Shaping a minibinder against a DUF4242 domain

The target, a DUF4242 domain-containing protein from Gulbenkiania, poses a problem of mixed chemistry. Its largely helical site sets leucines and aromatic rings among serine, acidic residues and arginines. How does a binder cover the greasy surface without stranding polar groups that were content in water?

Target sequence: MPLTLYVYFKLDETEPALIGSLADLTVAMQEDLAGSATCTRQALLRRRDDALTWMEIYEGIVDAEQFRSVLAEARSRYGLDRFGLIRHEEWFQPL

Starting minibinder, 94 residues: SEDAFEGESREDLEAMLAFVKELRAAAQEAKKDPSKKKALDEKYDELAEEHPDIAKKLEKRAGYLEIMVNADVPKDFLDKKLKKIEALLERELA

Predicted complex (target, then binder):
């Protein structure tokens, strides 16, 4: 059964350039992950009424430990660890 | 944003444009030849060391260029970003 990962965090910065760079790099990483077929869907969202709360969504995951490792490596390659984010992960499976 | 460089002096805009053009030339060489990635990193470090105030303004106005230079991203990612920054600077100077 496929797993779903939600990754959410709150930004401390309000600078548009930093926010734009974080979004650009995250989307580029997500496109790379889609090309490697390690998940079947990915998205980057922000909370409708709090623009500083973001969520990454990854669906169609077969192996959570493998995907966690793949995602950590991709974050490192894309420089996303340098933003100092405290990311919260929540794993879901079908009922 | 289209207003990313609003309010900067003409002198600083011209210095930022020169910085970006040199960095973009290095990014284009690294796009054509991956073995030149180290030269790209060194070019950024050189430009930022020689013009630290301009590098700081670019980081604030256009985003985290240092992170993007150092990241292992698709080969055309940095060139596309720098092209957009260059166009915004040229528009502000026009």
């Amino acid at each position: 059964m496929p797993l779903t990962l939600y990754v959410y965090f709150k930004l401390d910065e309000t600078e548009p350039a930093l926010i734009g760079s974080l979004a650009d790099l995250t989307v580029a990483m997500q496109e790379d992950l889609a090309g490697s077929a390690t998940c079947t869907r990915q998205a980057l969202l922000r909370r409708r009424d709090d623009a500083l709360t973001w969520m990454e969504i990854y669906e169609g995951i077969v192996d959570a430990e493998q995907f966690r490792s793949v995602l950590a490596e991709a974050r490192s390659r894309y420089g996303l660890d340098r933003f100092g984010l405290i990311r919260h992960e929540e794993w879901f499976q079908p009922l | 944003s289209e207003d990313a460089f609003e309010g900067e002096s003409r002198e600083d805009l011209e210095a930022m444009l020169a910085f970006v053009k040199e960095l973009r030339a290095a990014a284009q060489e690294a796009k054509k030849d991956p073995s030149k990635k180290k030269a790209l990193d060194e070019k950024y470090d050189e430009l930022a060391e020689e013009h630290p105030d301009i590098a700081k303004k670019l980081e604030k106005r256009a985003g985290y260029l240092e992170i993007m230079v150092n990241a292992d991203v698709p080969k055309d990612f940095l060139d596309k970003k720098l092209k957009k920054i260059e166009a915004l600077l040229e528009r502000e100077l026009a």

Every structure here is predicted, and every verdict on binding is computed from those structures, with nothing measured. Each variant is made from the running best, initially the starting design, and compared with it.

Problem. Binder Asp72 rests against target Arg77, their backbones hydrogen-bonded, while binder Phe77 lies on target Asp24, Leu25 and Ala28. Is D72S/F77R likely to strengthen binding?

Solution. No, it is predicted to weaken it, and no reliable bound arrangement emerges. Putting a charge on a partly greasy patch may be costly, but the two mutations cannot be judged separately.

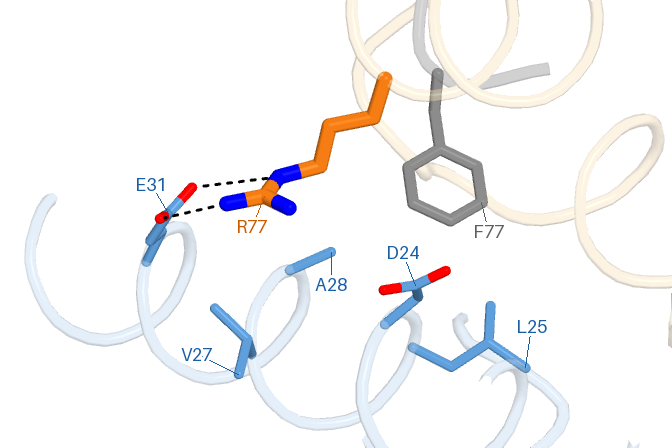
F77R beside target Asp24, Leu25, Val27, Ala28 and Glu31, with the old side chain gray, the new one orange and target residues blue. Here and below, any dashes link polar atoms that lie close in one sampled model; only those that persist from model to model count as bonds in the text.

Problem. D72N alone removes the binder's negative charge beside target Arg77. Is this a better binder than the running best?

Solution. No, it is predicted to be poorer, and its placement is uncertain. An acid may suit the neighboring arginine better than an amide does.

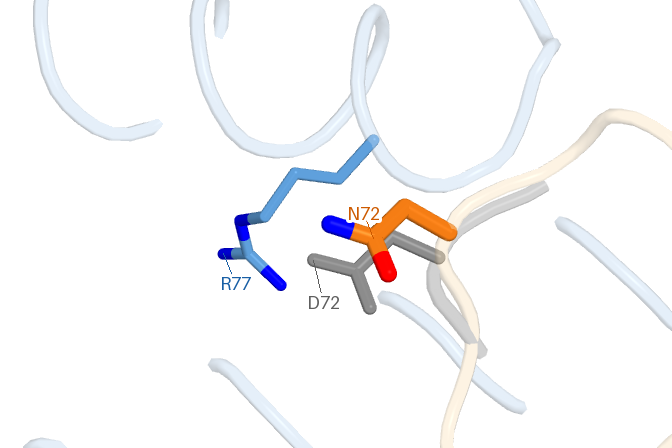
D72N beside target Arg77.

Problem. Binder Met68, in helix 4, touches target Ser21 and Leu25. Is M68Y a gain-of-affinity mutation?

Solution. No, computed affinity falls, and the binder finds no convincing fit. A rigid ring may be too bulky for this space.

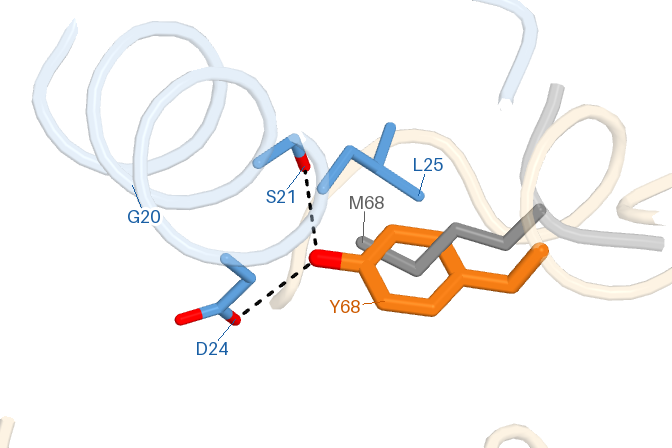
M68Y with target Gly20, Ser21, Asp24 and Leu25.

Problem. Binder Arg61, in helix 3, only grazes target Ala17. With R61L, would the binder hold on more firmly?

Solution. No, less firmly, by prediction. There is no dependable model of the complex, and so faint an original contact does not explain the loss.

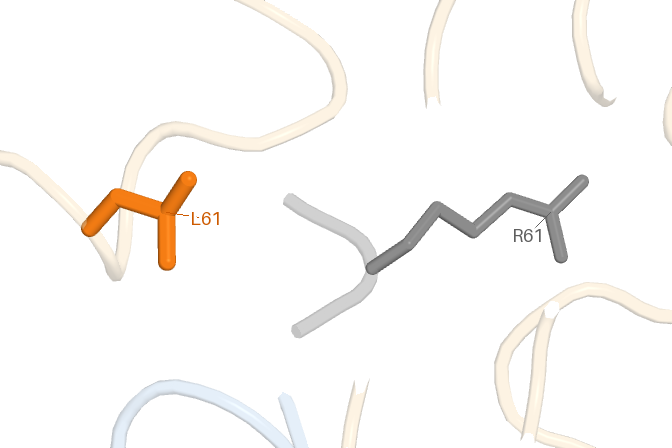
R61L overlaid on the earlier design's pose, with no target residue near enough to draw.

Problem. Binder Tyr64, in a loop, leans on target Leu18 and Phe83, and its backbone hydrogen-bonds to target Ser21. Does Y64A weaken binding?

Solution. No, predicted binding is far stronger, and this becomes the running best. Ala64 still touches target Phe83. Target Ser21 now bonds to the backbone of binder Gly63 and loses contact with binder Met68. Removing the ring probably lets the loop settle more comfortably.

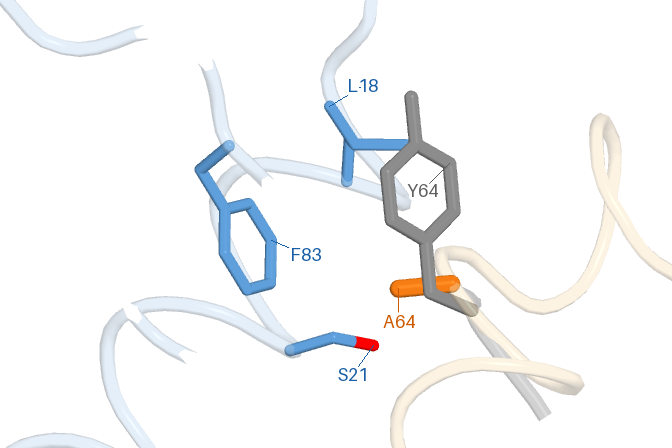
Y64A with target Leu18, Ser21 and Phe83.

Problem. Binder Gly63 now supplies the loop's hydrogen bond to target Ser21. Is G63K likely to strengthen binding?

Solution. No, it is expected to weaken it greatly, and the binder cannot be placed with confidence. The loop may need glycine's small size or its unusual backbone freedom.

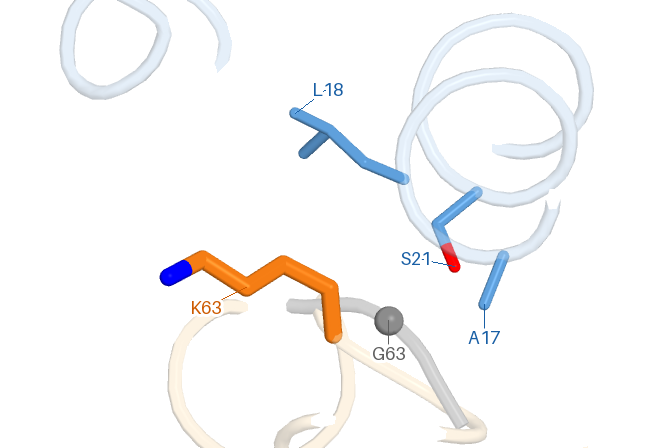
G63K with target Ala17, Leu18 and Ser21.

Problem. Binder Lys75 sits in a loop without lasting target contact. Does K75M make a better binder?

Solution. No, the two are predicted to be on par, so lysine stays. Methionine also fails to engage the target, which probably explains the indifference.

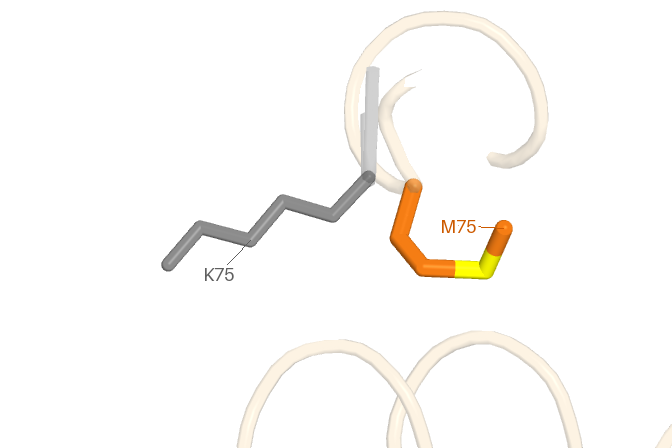
K75M, with no target residue near enough to draw.

Problem. Binder Met68 now rests on target Leu25 alone. Does M68I raise affinity?

Solution. No, computed affinity is about unchanged, and the running best stands. Ile68 keeps that contact, and binder Lys81 gains a hydrogen bond to target Ser21. Either aliphatic side chain seems to suit the leucine.

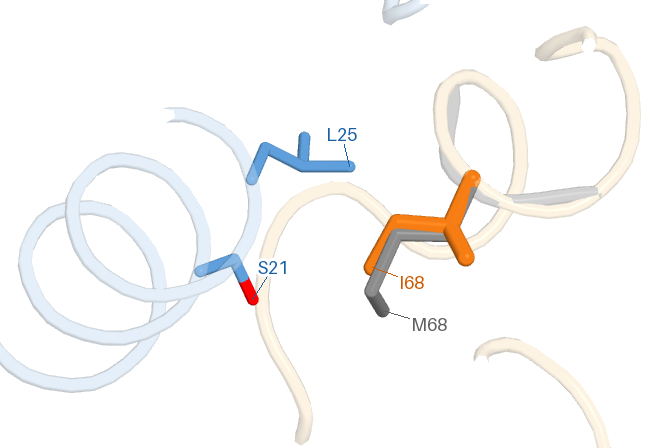
M68I with target Ser21 and Leu25.

Problem. Binder Asp72 still lies against target Arg77. With Ala64 now in the binder, would D72N give a firmer hold?

Solution. No, the predicted hold is less firm. Asn72 retains both the packing and the backbone hydrogen bond, so contacts do not explain the drop, though lost charge attraction might.

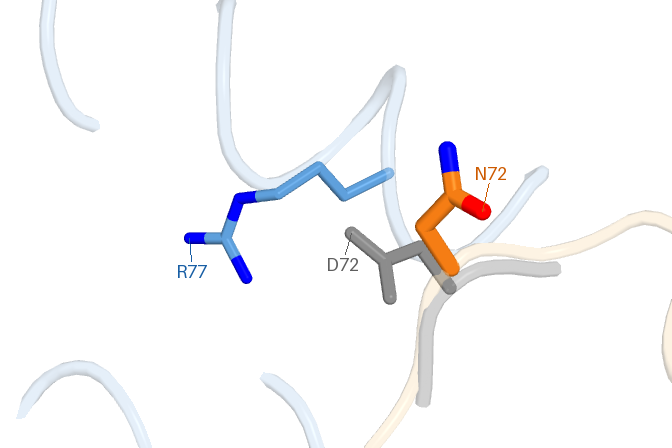
D72N next to target Arg77.

Problem. Binder Ile67, in helix 4, nestles against target Gly79, Arg82 and Phe83, while binder Val73, in the following loop, touches target Tyr78. Does I67L/V73A weaken binding?

Solution. Yes, predicted binding is far weaker, and no trustworthy complex emerges. Leucine branches differently from isoleucine, and alanine covers less surface than valine. Either could spoil a close fit, and this variant cannot tell us which.

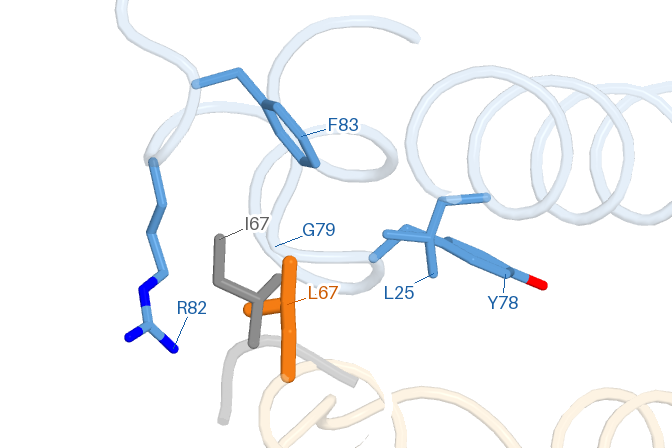
I67L with target Leu25, Tyr78, Gly79, Arg82 and Phe83.

Problem. D41E/D72N pairs the amide beside target Arg77 with a change at binder Asp41, in helix 2, which has no stable target contact. Is the pair likely to strengthen binding?

Solution. No, it is modelled as neutral, and the pair is not kept. Glu41 stays off the target, Asn72 keeps its contacts, and the bond to target Ser21 moves from binder Gly63 to Ala64. Since D72N alone does worse, D41E may compensate by some unclear route.

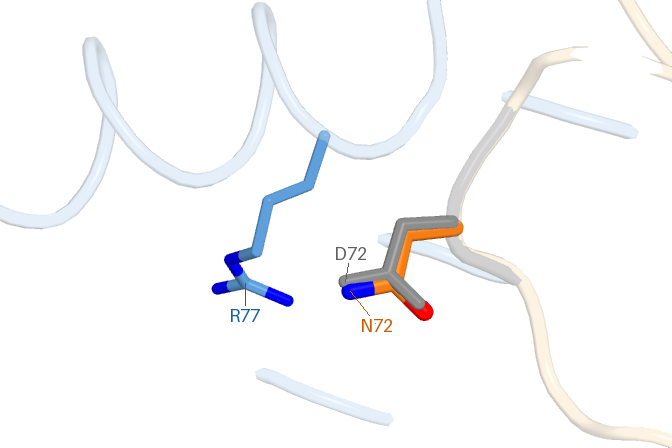
D72N, one mutation of the pair, with target Arg77.

Problem. D41E/M68I changes binder Asp41, outside the interface, and binder Met68, which rests on target Leu25. Is this a better binder than the running best?

Solution. Yes, it is predicted to be better, and both mutations join Y64A in the running best. Ile68 stays on target Leu25, and Glu41 makes no lasting contact. Binder Lys81 trades its salt bridge with target Asp24 for a hydrogen bond to target Ser21. Because M68I alone is neutral, D41E or the combination seems responsible, though the contacts do not show how.

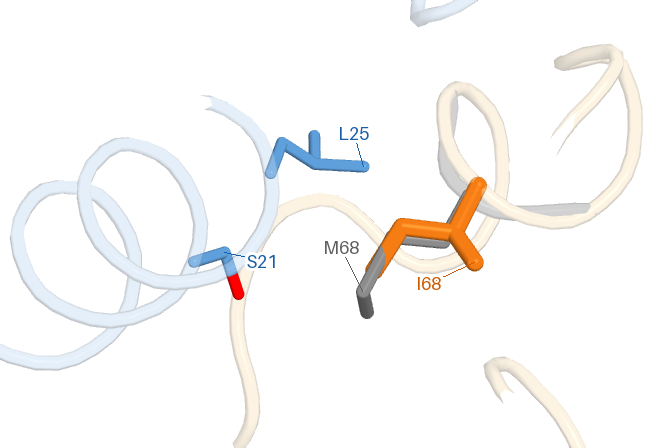
M68I, one mutation of the pair, with target Ser21 and Leu25.

Problem. R61E reverses the charge of binder Arg61, which just brushes target Ala17. Is it a gain-of-affinity mutation?

Solution. No, computed affinity is about the same, so arginine stays. Glu61 is equally peripheral, and the backbone of binder Ala62 gains a hydrogen bond to target Ser21. Given the earlier loss with leucine, polarity may matter more here than the sign of the charge.

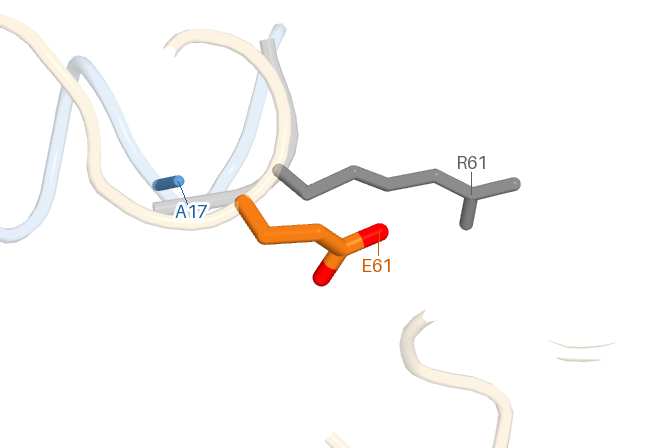
R61E near target Ala17.

Problem. Binder Ala64 touches target Phe83, and A64V adds two methyl groups there. Would the binder hold on more firmly?

Solution. No, it is predicted to hold far less firmly. Val64 still meets target Phe83, but its backbone takes over the bond to target Ser21 from binder Gly63. That shift also occurs in a neutral variant, so it is unlikely to be the whole cause. With valine and tyrosine both far behind alanine, crowding is the likelier reason.

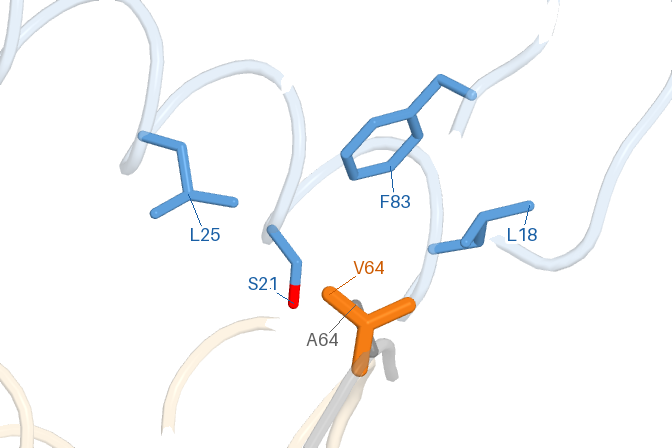
A64V with target Leu18, Ser21, Leu25 and Phe83.

Problem. Binder Arg61 skims target Ala17, and binder Ala71, in a loop, sits against target Tyr78. Does R61V/A71G weaken binding?

Solution. Yes, modelled binding drops sharply. Val61 remains marginal, while Gly71 leaves target Tyr78 and only grazes target Arg77. Binder Glu66 loses its salt bridge with target Arg82, although the backbone of binder Ala62 gains a bond to target Ser21. Losing alanine's methyl may loosen the loop, but a greasy residue at position 61 could also contribute.

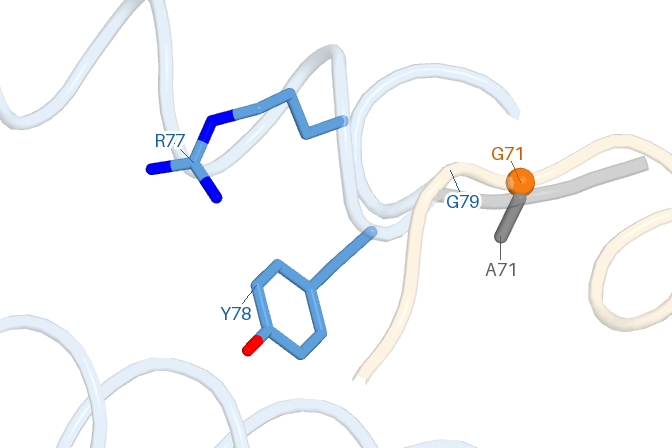
A71G with target Arg77, Tyr78 and Gly79.

Problem. Binder Glu66, in helix 4, forms a salt bridge with target Arg82. Is E66W likely to strengthen binding?

Solution. No, it is expected to weaken it. Trp66 lies against the arginine, and the bond to target Ser21 passes from binder Gly63 to Ala64. Contact with the ring apparently does not repay the lost charge pair.

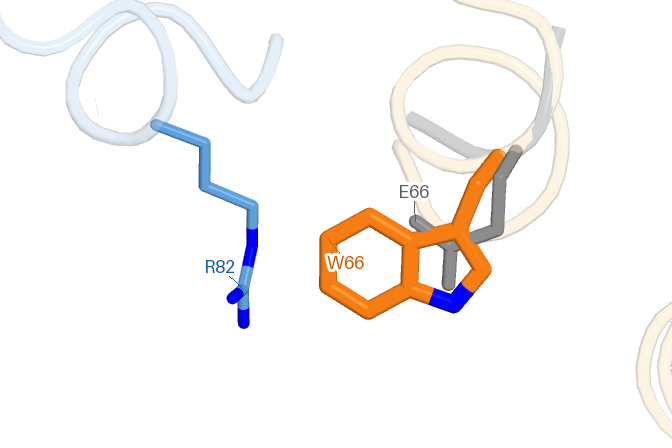
E66W beside target Arg82.

Problem. Binder Ala55, in helix 3, makes no persistent contact with the target. Does A55S make a better binder?

Solution. No, the predictions put the two on par, and alanine stays. Ser55 also remains off the target, so its hydroxyl probably has little bearing on the interface.

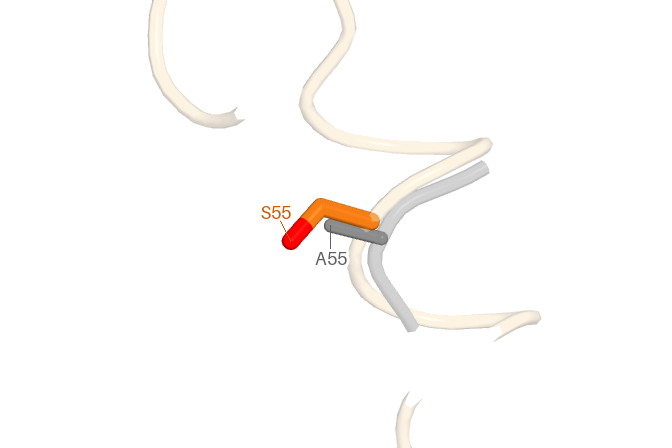
A55S, with no target residue near enough to draw.

The best design overall carries D41E/Y64A/M68I. It is predicted to bind far better than the start, and its interface is modelled with confidence.

Final minibinder: SEDAFEGESREDLEAMLAFVKELRAAAQEAKKDPSKKKALEEKYDELAEEHPDIAKKLEKRAGALEIIVNADVPKDFLDKKLKKIEALLERELA

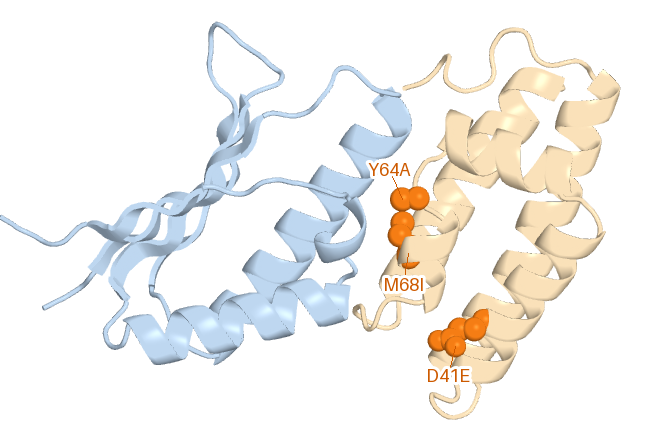
The final complex, with the target pale blue, the binder pale orange and the side chains changed by D41E/Y64A/M68I as orange spheres.

What, then, does this target want? The predictions favor a compact binder loop, with Gly63 offering its backbone to target Ser21 and a small Ala64 against target Phe83. They favor aliphatic side chains in helix 4, with Ile67 on target Gly79, Arg82 and Phe83, and isoleucine or methionine at position 68 on target Leu25. Binder Ala71, Val73 and Pro74 cover target Tyr78, while binder Phe77 covers target Asp24, Leu25 and Ala28.

Around that core, the predictions favor acids facing the arginines, binder Glu66 at target Arg82 and binder Asp72 at target Arg77. Binder Lys81 adds a hydrogen bond to target Ser21, and binder Glu41 may help indirectly. They disfavor added bulk at binder positions 63 and 64, aromatic rings at 66 and 68, and leucine at 61. Changes at binder positions 67, 71, 73 and 77 also deserve caution, though that evidence comes only from paired mutations.